# Side-chain requirements of a nanobody against a Bacteroidota mRNA interferase

A surface that mixes aliphatic strand residues with lysine, arginine and asparagine poses a chemical problem: a binder must cover the nonpolar groups without leaving the polar ones short of water or partners. The target here, an mRNA interferase from Bacteroidota, presents such a site. All structures and outcomes are computed, and none rests on a binding measurement.

Target sequence: MNIKQYEIILVNLNPSIGSEIKKIRPCVVISPDEMNKYLQNVIIAPITNTSKPYPTRLELNNKGITGWIVLDQIRIIDKARIIKSLSKLSTKEITITKQILKEFLVD

Starting nanobody: QVQLVETGGGLVQPGGSLRLSCTASGYTSGDYVDNWVRQAPGKGLEWLSGIFQDDGLIYYVDSVKGRFTISRDNAKNTLYLQMNSLQPDDTAVYFCARIVLDEKTLRVTDYWGQGTQVTVSS

Predicted complex (target, then binder):
């Protein structure tokens, strides 16, 4: 499966634990292409239709998907959970996602 | 066990509009997403748009953003694709597809319609 960073993919998130997002959901690929190419796991953030505007969440508007990227629920998944590729983030959405990740996880 | 039937294809001039319909019959148990997919002559499948059954989340691929609109009428069990500003590159067979997760078995199954031809030509 040929998965690229910042693609939007359809993922089976079951089984899940606690407040983790469940079901079939769109997710953004966060992991770099070097990981995506050679490893069995990828890092993703799920997308939900509604959210409060927490600093770790980015609202998407019509660049390929509606909803919110939930960067506070980043998780590692096995590629077997990936059903298919749907779309990709725009350049603007990628830039904002990177800034949120840097502030949240690095700084 | 679920059957999907597309209608509304045809010949249209560049810049024109069409509305595709996909009527589902039969039973679907579990979580699903309904999608519009197209296949242009000699090309692979392109997944254009979808709508998630449980919360109504919608996606579009960049090539159709702003021109195509997906919607659903639950009372009629019908999925729609409104296609505006059609161009020759939109010429394809258009399919509806339902991707179903059975929550008990965790199996994913695809159900496909037979497709409807859309031709954009002068």
């Amino acid at each position: 499966m040929n998965i690229k960073q910042y693609e939007i993919i359809l993922v089976n998130l079951n089984p899940s634990i606690g407040s983790e997002i469940k079901k079939i959901r769109p997710c953004v690929v966060i992991s770099p292409d070097e990981m995506n190419k050679y490893l069995q796991n990828v890092i993703i953030a799920p997308i939900t239709n509604t959210s409060k505007p927490y600093p770790t969440r980015l609202e998407l508007n019509n660049k390929g998907i509606t909803g919110w990227i939930v960067l506070d629920q980043i998780r590692i998944i096995d590629k077997a959970r990936i059903i298919k590729s749907l779309s990709k983030l725009s350049t603007k959405e990628i830039t904002i996602t990177k800034q949120i990740l840097k502030e949240f996880l690095v700084d | 066990q679920v059957q999907l039937v597309e209608t509304g294809g045809g010949l249209v001039q560049p810049g024109g509009s069409l509305r595709l319909s996909c009527t589902a019959s039969g039973y679907t148990s579990g979580d699903y997403v309904d999608n519009w997919v197209r296949q242009a002559p000699g090309k692979g499948l392109e997944w254009l748009s979808g709508i998630f059954q449980d919360d109504g989340l919608i996606y579009y691929v960049d090539s159709v953003k702003g021109r195509f609109t997906i919607s659903r009428d639950n009372a009629k069990n019908t999925l729609y694709l409104q296609m505006n500003s059609l161009q020759p590159d939109d010429t394809a067979v258009y399919f509806c597809a339902r991707i179903v997760l059975d929550e008990k078995t965790l199996r994913v199954t695809d159900y496909w319609g037979q497709g409807t031809q859309v031709t954009v030509s002068s």

Numbering is sequential along each chain rather than by an antibody scheme. Initially, CDR1 meets target Leu10, Lys23 and Ile24, CDR2 stretches from target Arg25 to Thr66, and CDR3 lies between target Asn14 and Lys84. Every substitution is made in the nanobody, on the best design so far, called the template.

## CDR2 aromatics and CDR3 aliphatics

Phe52Tyr leaves predicted affinity about the same. Either ring rests against target Leu10, Ile24, Arg25 and Pro26, although with tyrosine CDR2 loses some packing on target Ile65 and its hydrogen bonds to Thr66. The template keeps phenylalanine.

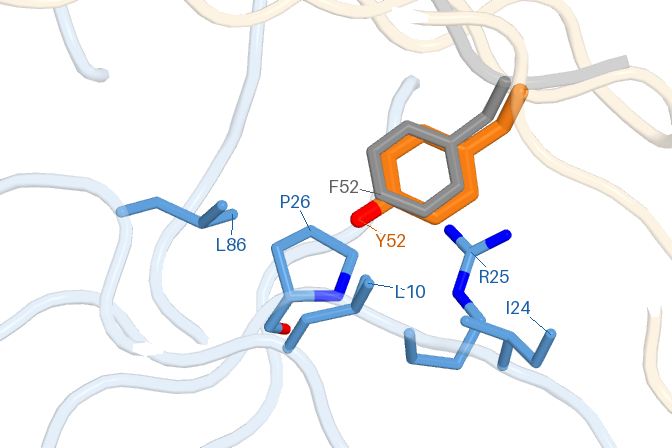
Phe52Tyr, with the old side chain gray, the new one orange, and target Leu10, Ile24, Arg25, Pro26 and Leu86 blue. Only one of the repeated predictions is pictured each time, with dashes for its possible hydrogen bonds; a bond that most other predictions lack is treated as absent in the text.

Leu106Gly also makes little difference by the score and is not adopted. Leucine contacts target Asn14, whereas glycine only grazes Asn12, suggesting that this side chain contributes little.

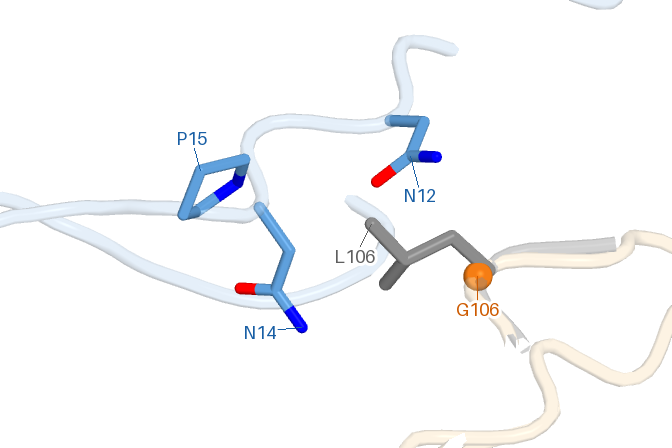
Leu106Gly beside target Asn12, Asn14 and Pro15.

Tyr59Asp with Ile99Leu is predicted to weaken binding greatly. In the template, Tyr59 covers target Ile65 and Leu86, and Ile99 meets target Leu10 and Lys84. The variant cannot be placed reliably. A carboxylate would plausibly suit the aliphatic patch poorly, but the two effects are not separated.

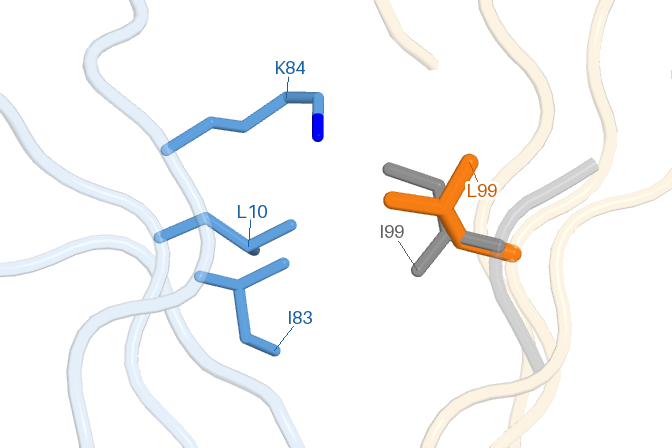
Ile99Leu superimposed on the template pose, with target Leu10, Ile83 and Lys84.

With Leu101Gly, predicted affinity rises sharply, and this design becomes the template. Leucine lies against target Asn12, Lys23 and Ile24, while glycine scarcely reaches Ile24. Binder Leu106 now contacts target Ala80 and Arg81. Removing bulk or adding backbone freedom may let CDR3 settle more favorably.

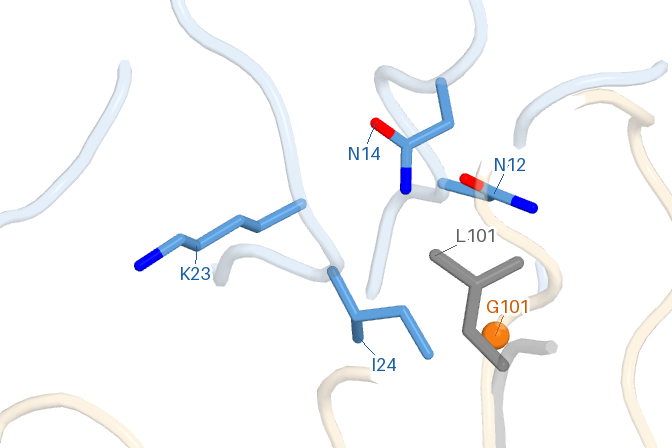
Leu101Gly near target Asn12, Asn14, Lys23 and Ile24.

When Leu106Gly is paired with Asp110Ile, the modelled interface deteriorates, and neither is kept. Binder residue 106 trades packing on target Ala80 and Arg81 for a backbone hydrogen bond to target Asn12. Binder residue 110 has no persistent target contact in either form, so the contacts leave the cause unclear.

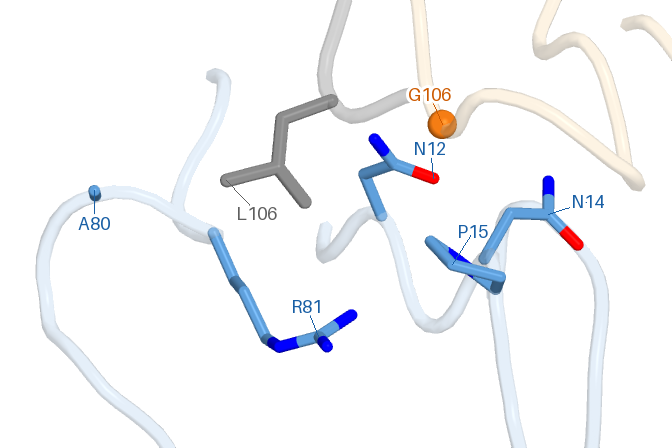
Leu106Gly with target Asn12, Asn14, Ala80 and Arg81.

Leu57Ile with Leu106Gly is superior by the score, and both enter the template. Binder Ile57 keeps leucine's partners, target Pro26, Ile47, Thr48, Asn49 and Ile65. Binder Gly106 again bonds to target Asn12, which binder Val108 also touches. The β-branched isoleucine may fit its niche better, although it is never tested alone.

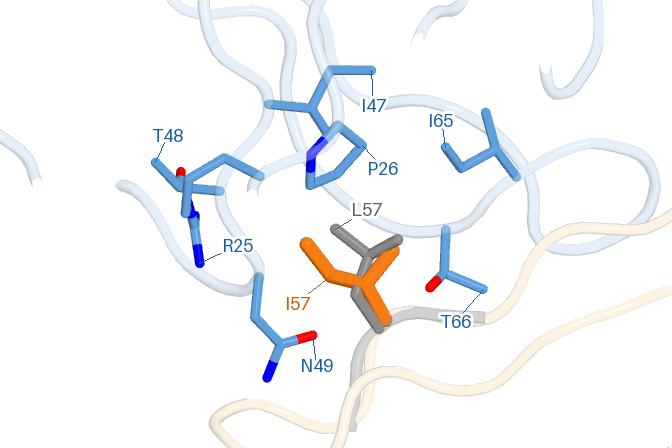
Leu57Ile among target Pro26, Ile47, Thr48, Asn49 and Ile65.

Val108His leaves the modelled interface comparable and is not retained. Histidine keeps valine's contact with target Ile83, but binder residues 108 and 106 both release target Asn12. Added packing by binder Phe52 and Ile99 may compensate.

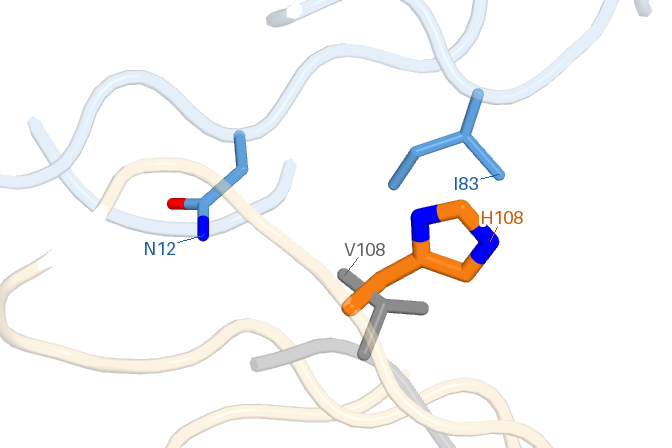
Val108His beside target Asn12 and Ile83.

## The lysine-bearing loop and the aliphatic patch

Asp31Met is expected to give a weaker binder and is set aside. Aspartate lies against target Lys23, whereas methionine contacts Ile24 instead. Losing a negative charge beside the lysine is a likely cost.

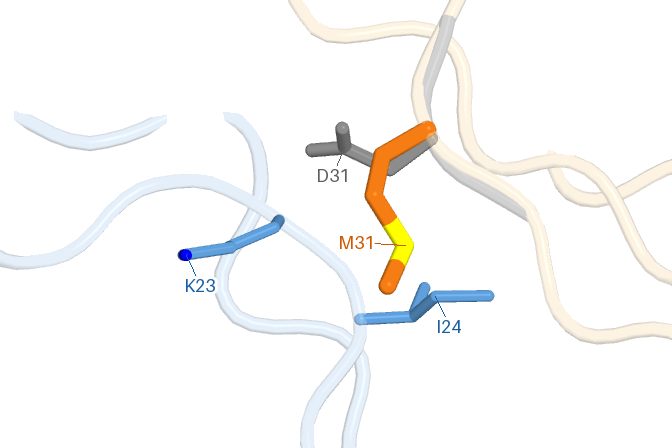
Asp31Met beside target Lys23 and Ile24.

Predicted affinity falls steeply for Tyr59Lys with Lys104Gln, leaving the template unchanged. No dependable pose emerges. Binder Lys104 only brushes target Pro15 in the template, so suspicion falls mainly on removing the ring from target Ile65 and Leu86.

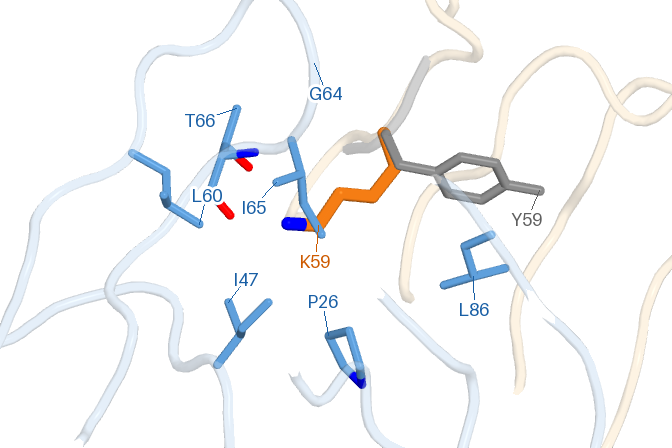
Tyr59Lys overlaid on the template pose, near target Pro26, Ile47, Ile65 and Leu86.

The design carrying Asp31Gln and Glu103Met is far inferior by the score and is dropped. Glutamine leaves target Lys23 to contact Ile24 and hydrogen-bond to its backbone. Methionine touches target Asn14 in place of glutamate's salt bridge to Lys22. Removing two acids from beside two lysines probably outweighs the new contacts.

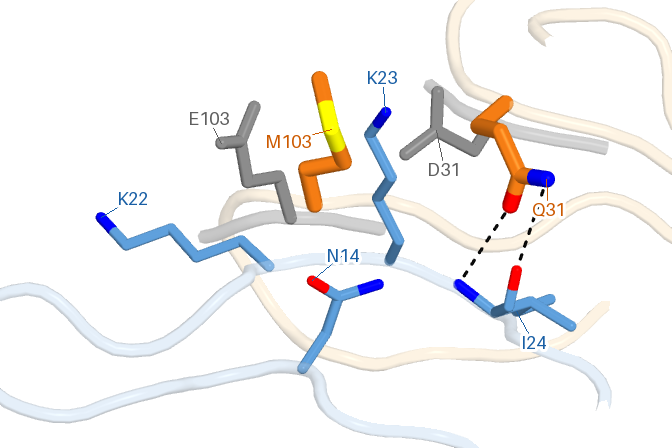
Asp31Gln and Glu103Met with target Asn14, Lys22, Lys23 and Ile24.

Gly30Asp is predicted to strengthen binding and joins the template. Glycine has no stable target contact, while aspartate forms a salt bridge with target Lys23. Binder Asp31 also gains a hydrogen bond to target Asn14, and binder Ile99 reaches target Ile24. The result fits a preference for negative charge along this basic loop.

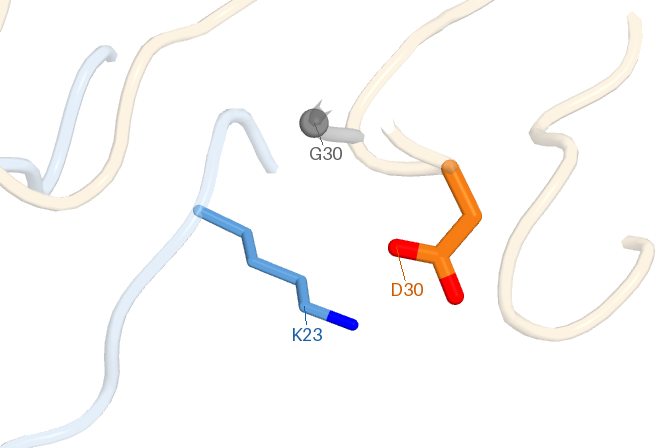
Gly30Asp beside target Lys23, with the earlier binder superimposed on the new pose.

With Tyr59Lys and Gly101Tyr together, the modelled interface deteriorates severely, and the template stands. The variant has no reliable placement. It removes the ring covering target Ile65 and Leu86 and restores bulk where glycine just skims target Asn14 and Ile24. Either change could be responsible.

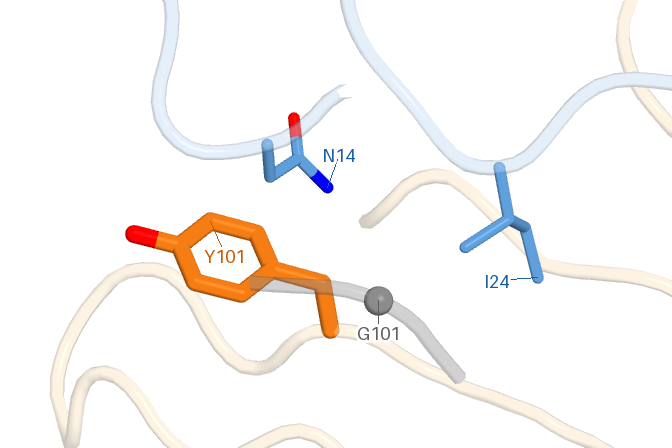
Gly101Tyr overlaid on the template pose, with target Asn14 and Ile24.

## The central strands and their polar rim

Phe52Tyr, made on the current template, is predicted to weaken binding markedly and is rejected. The ring keeps target Leu10, Arg25 and Pro26 but exchanges Leu86 for Ile24. Binder Asp30 loses its salt bridge to target Lys23, and binder Ile99 loses target Ile24. Because the same substitution is neutral in the starting design, the cost of the hydroxyl appears to depend on the surrounding loops.

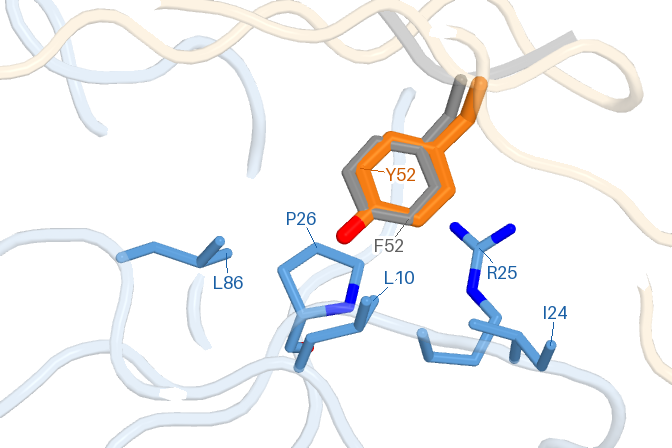
Phe52Tyr among target Leu10, Ile24, Arg25, Pro26 and Leu86.

Predicted affinity holds steady with Gly106Ser, so glycine stays. Both residues bond to target Asn12 through their backbone, which may explain why a small side chain is tolerated. An added hydrogen bond from the backbone of binder Asp102 to target Asn14 brings no evident benefit.

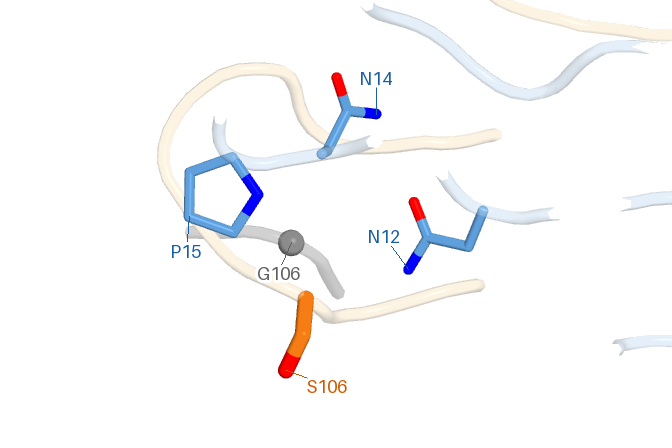
Gly106Ser beside target Asn12, Asn14 and Pro15.

Asp31Tyr with Ile58Val is inferior by the score and is not carried forward. Valine preserves the backbone hydrogen bonds to target Thr66. Tyrosine still touches target Lys23 but lacks aspartate's hydrogen bonds to target Asn14 and Ile24. Binder Asp30 loses its salt bridge, although binder Asp54 gains one with target Arg25. These changes point toward position 31 without isolating it.

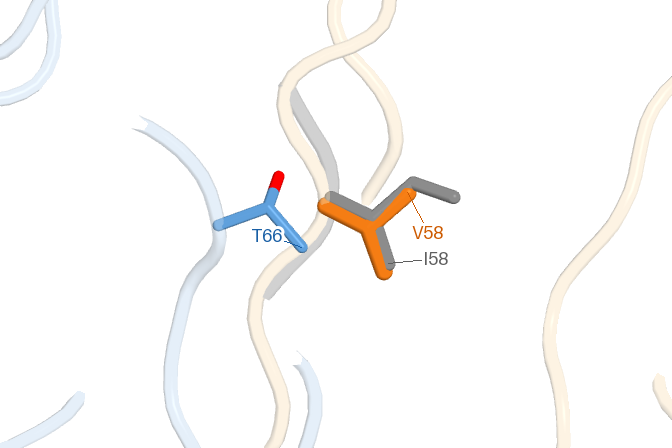
Ile58Val beside target Thr66.

The combination of Asp31Trp and Asp55Gln is expected to be a much weaker binder. Its pose is too uncertain to assign contacts. In the template, Asp31 engages target Asn14, Lys23 and Ile24, while Asp55 pairs with target Arg25 and bonds through its backbone to target Asn49. Lost charge and the bulky indole may both contribute, and the aspartates are retained.

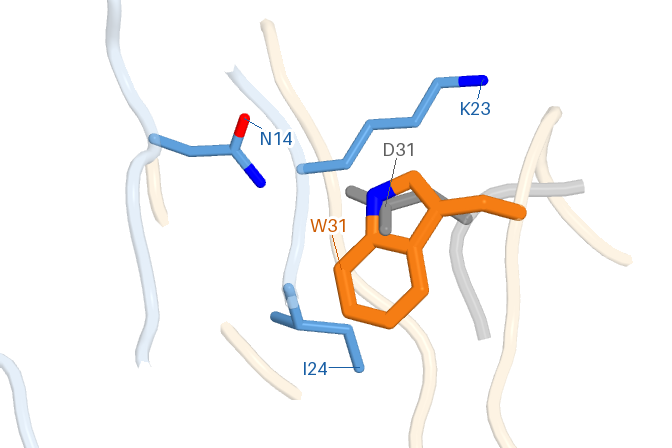
Asp31Trp superimposed on the template pose, with target Asn14, Lys23 and Ile24.

## The interface as a whole

The best design carries Gly30Asp, Leu57Ile, Leu101Gly and Leu106Gly. It is far superior to the start by the score, and its interface is modelled with confidence.

Final sequence: QVQLVETGGGLVQPGGSLRLSCTASGYTSDDYVDNWVRQAPGKGLEWLSGIFQDDGIIYYVDSVKGRFTISRDNAKNTLYLQMNSLQPDDTAVYFCARIVGDEKTGRVTDYWGQGTQVTVSS

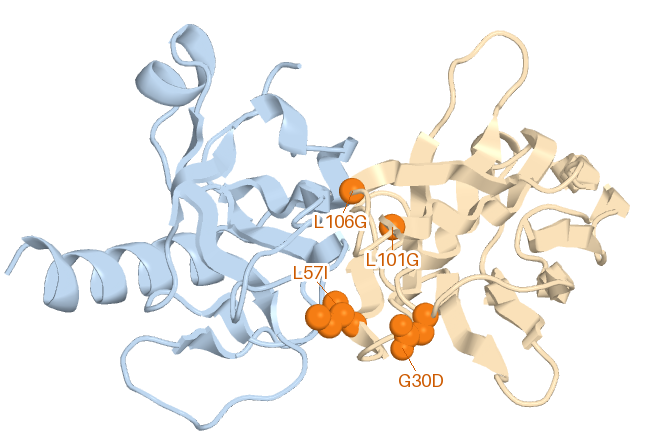
The final complex, with the target pale blue, the binder pale orange, and side chains that differ from the start as orange spheres.

The predictions favor a nonpolar center: binder Phe52 over target Leu10 and Pro26, binder Ile57 against target Pro26, Ile47 and Ile65, and binder Tyr59 across target Ile65 and Leu86. Binder Val33 and Ile99 add cover for target Leu10, and the backbone at binder positions 58 and 60 pairs with target Thr66 and Gly64.

Around this center they favor acids, with binder Asp30, Asp31 and Asp54 near target Lys23, binder Asp55 at target Arg25, and binder Glu103 at target Lys22. Only positions 30 and 31 have support from single substitutions. In CDR3, glycine is strongly preferred to leucine at 101, while 106 accepts glycine or serine and 108 accepts valine or histidine.

The predictions disfavor bulk at binder position 101, neutral replacements for Asp31 and, in the final setting, a hydroxyl on Phe52. Charge at binder position 59 also appears best avoided, although it is tested only alongside other substitutions.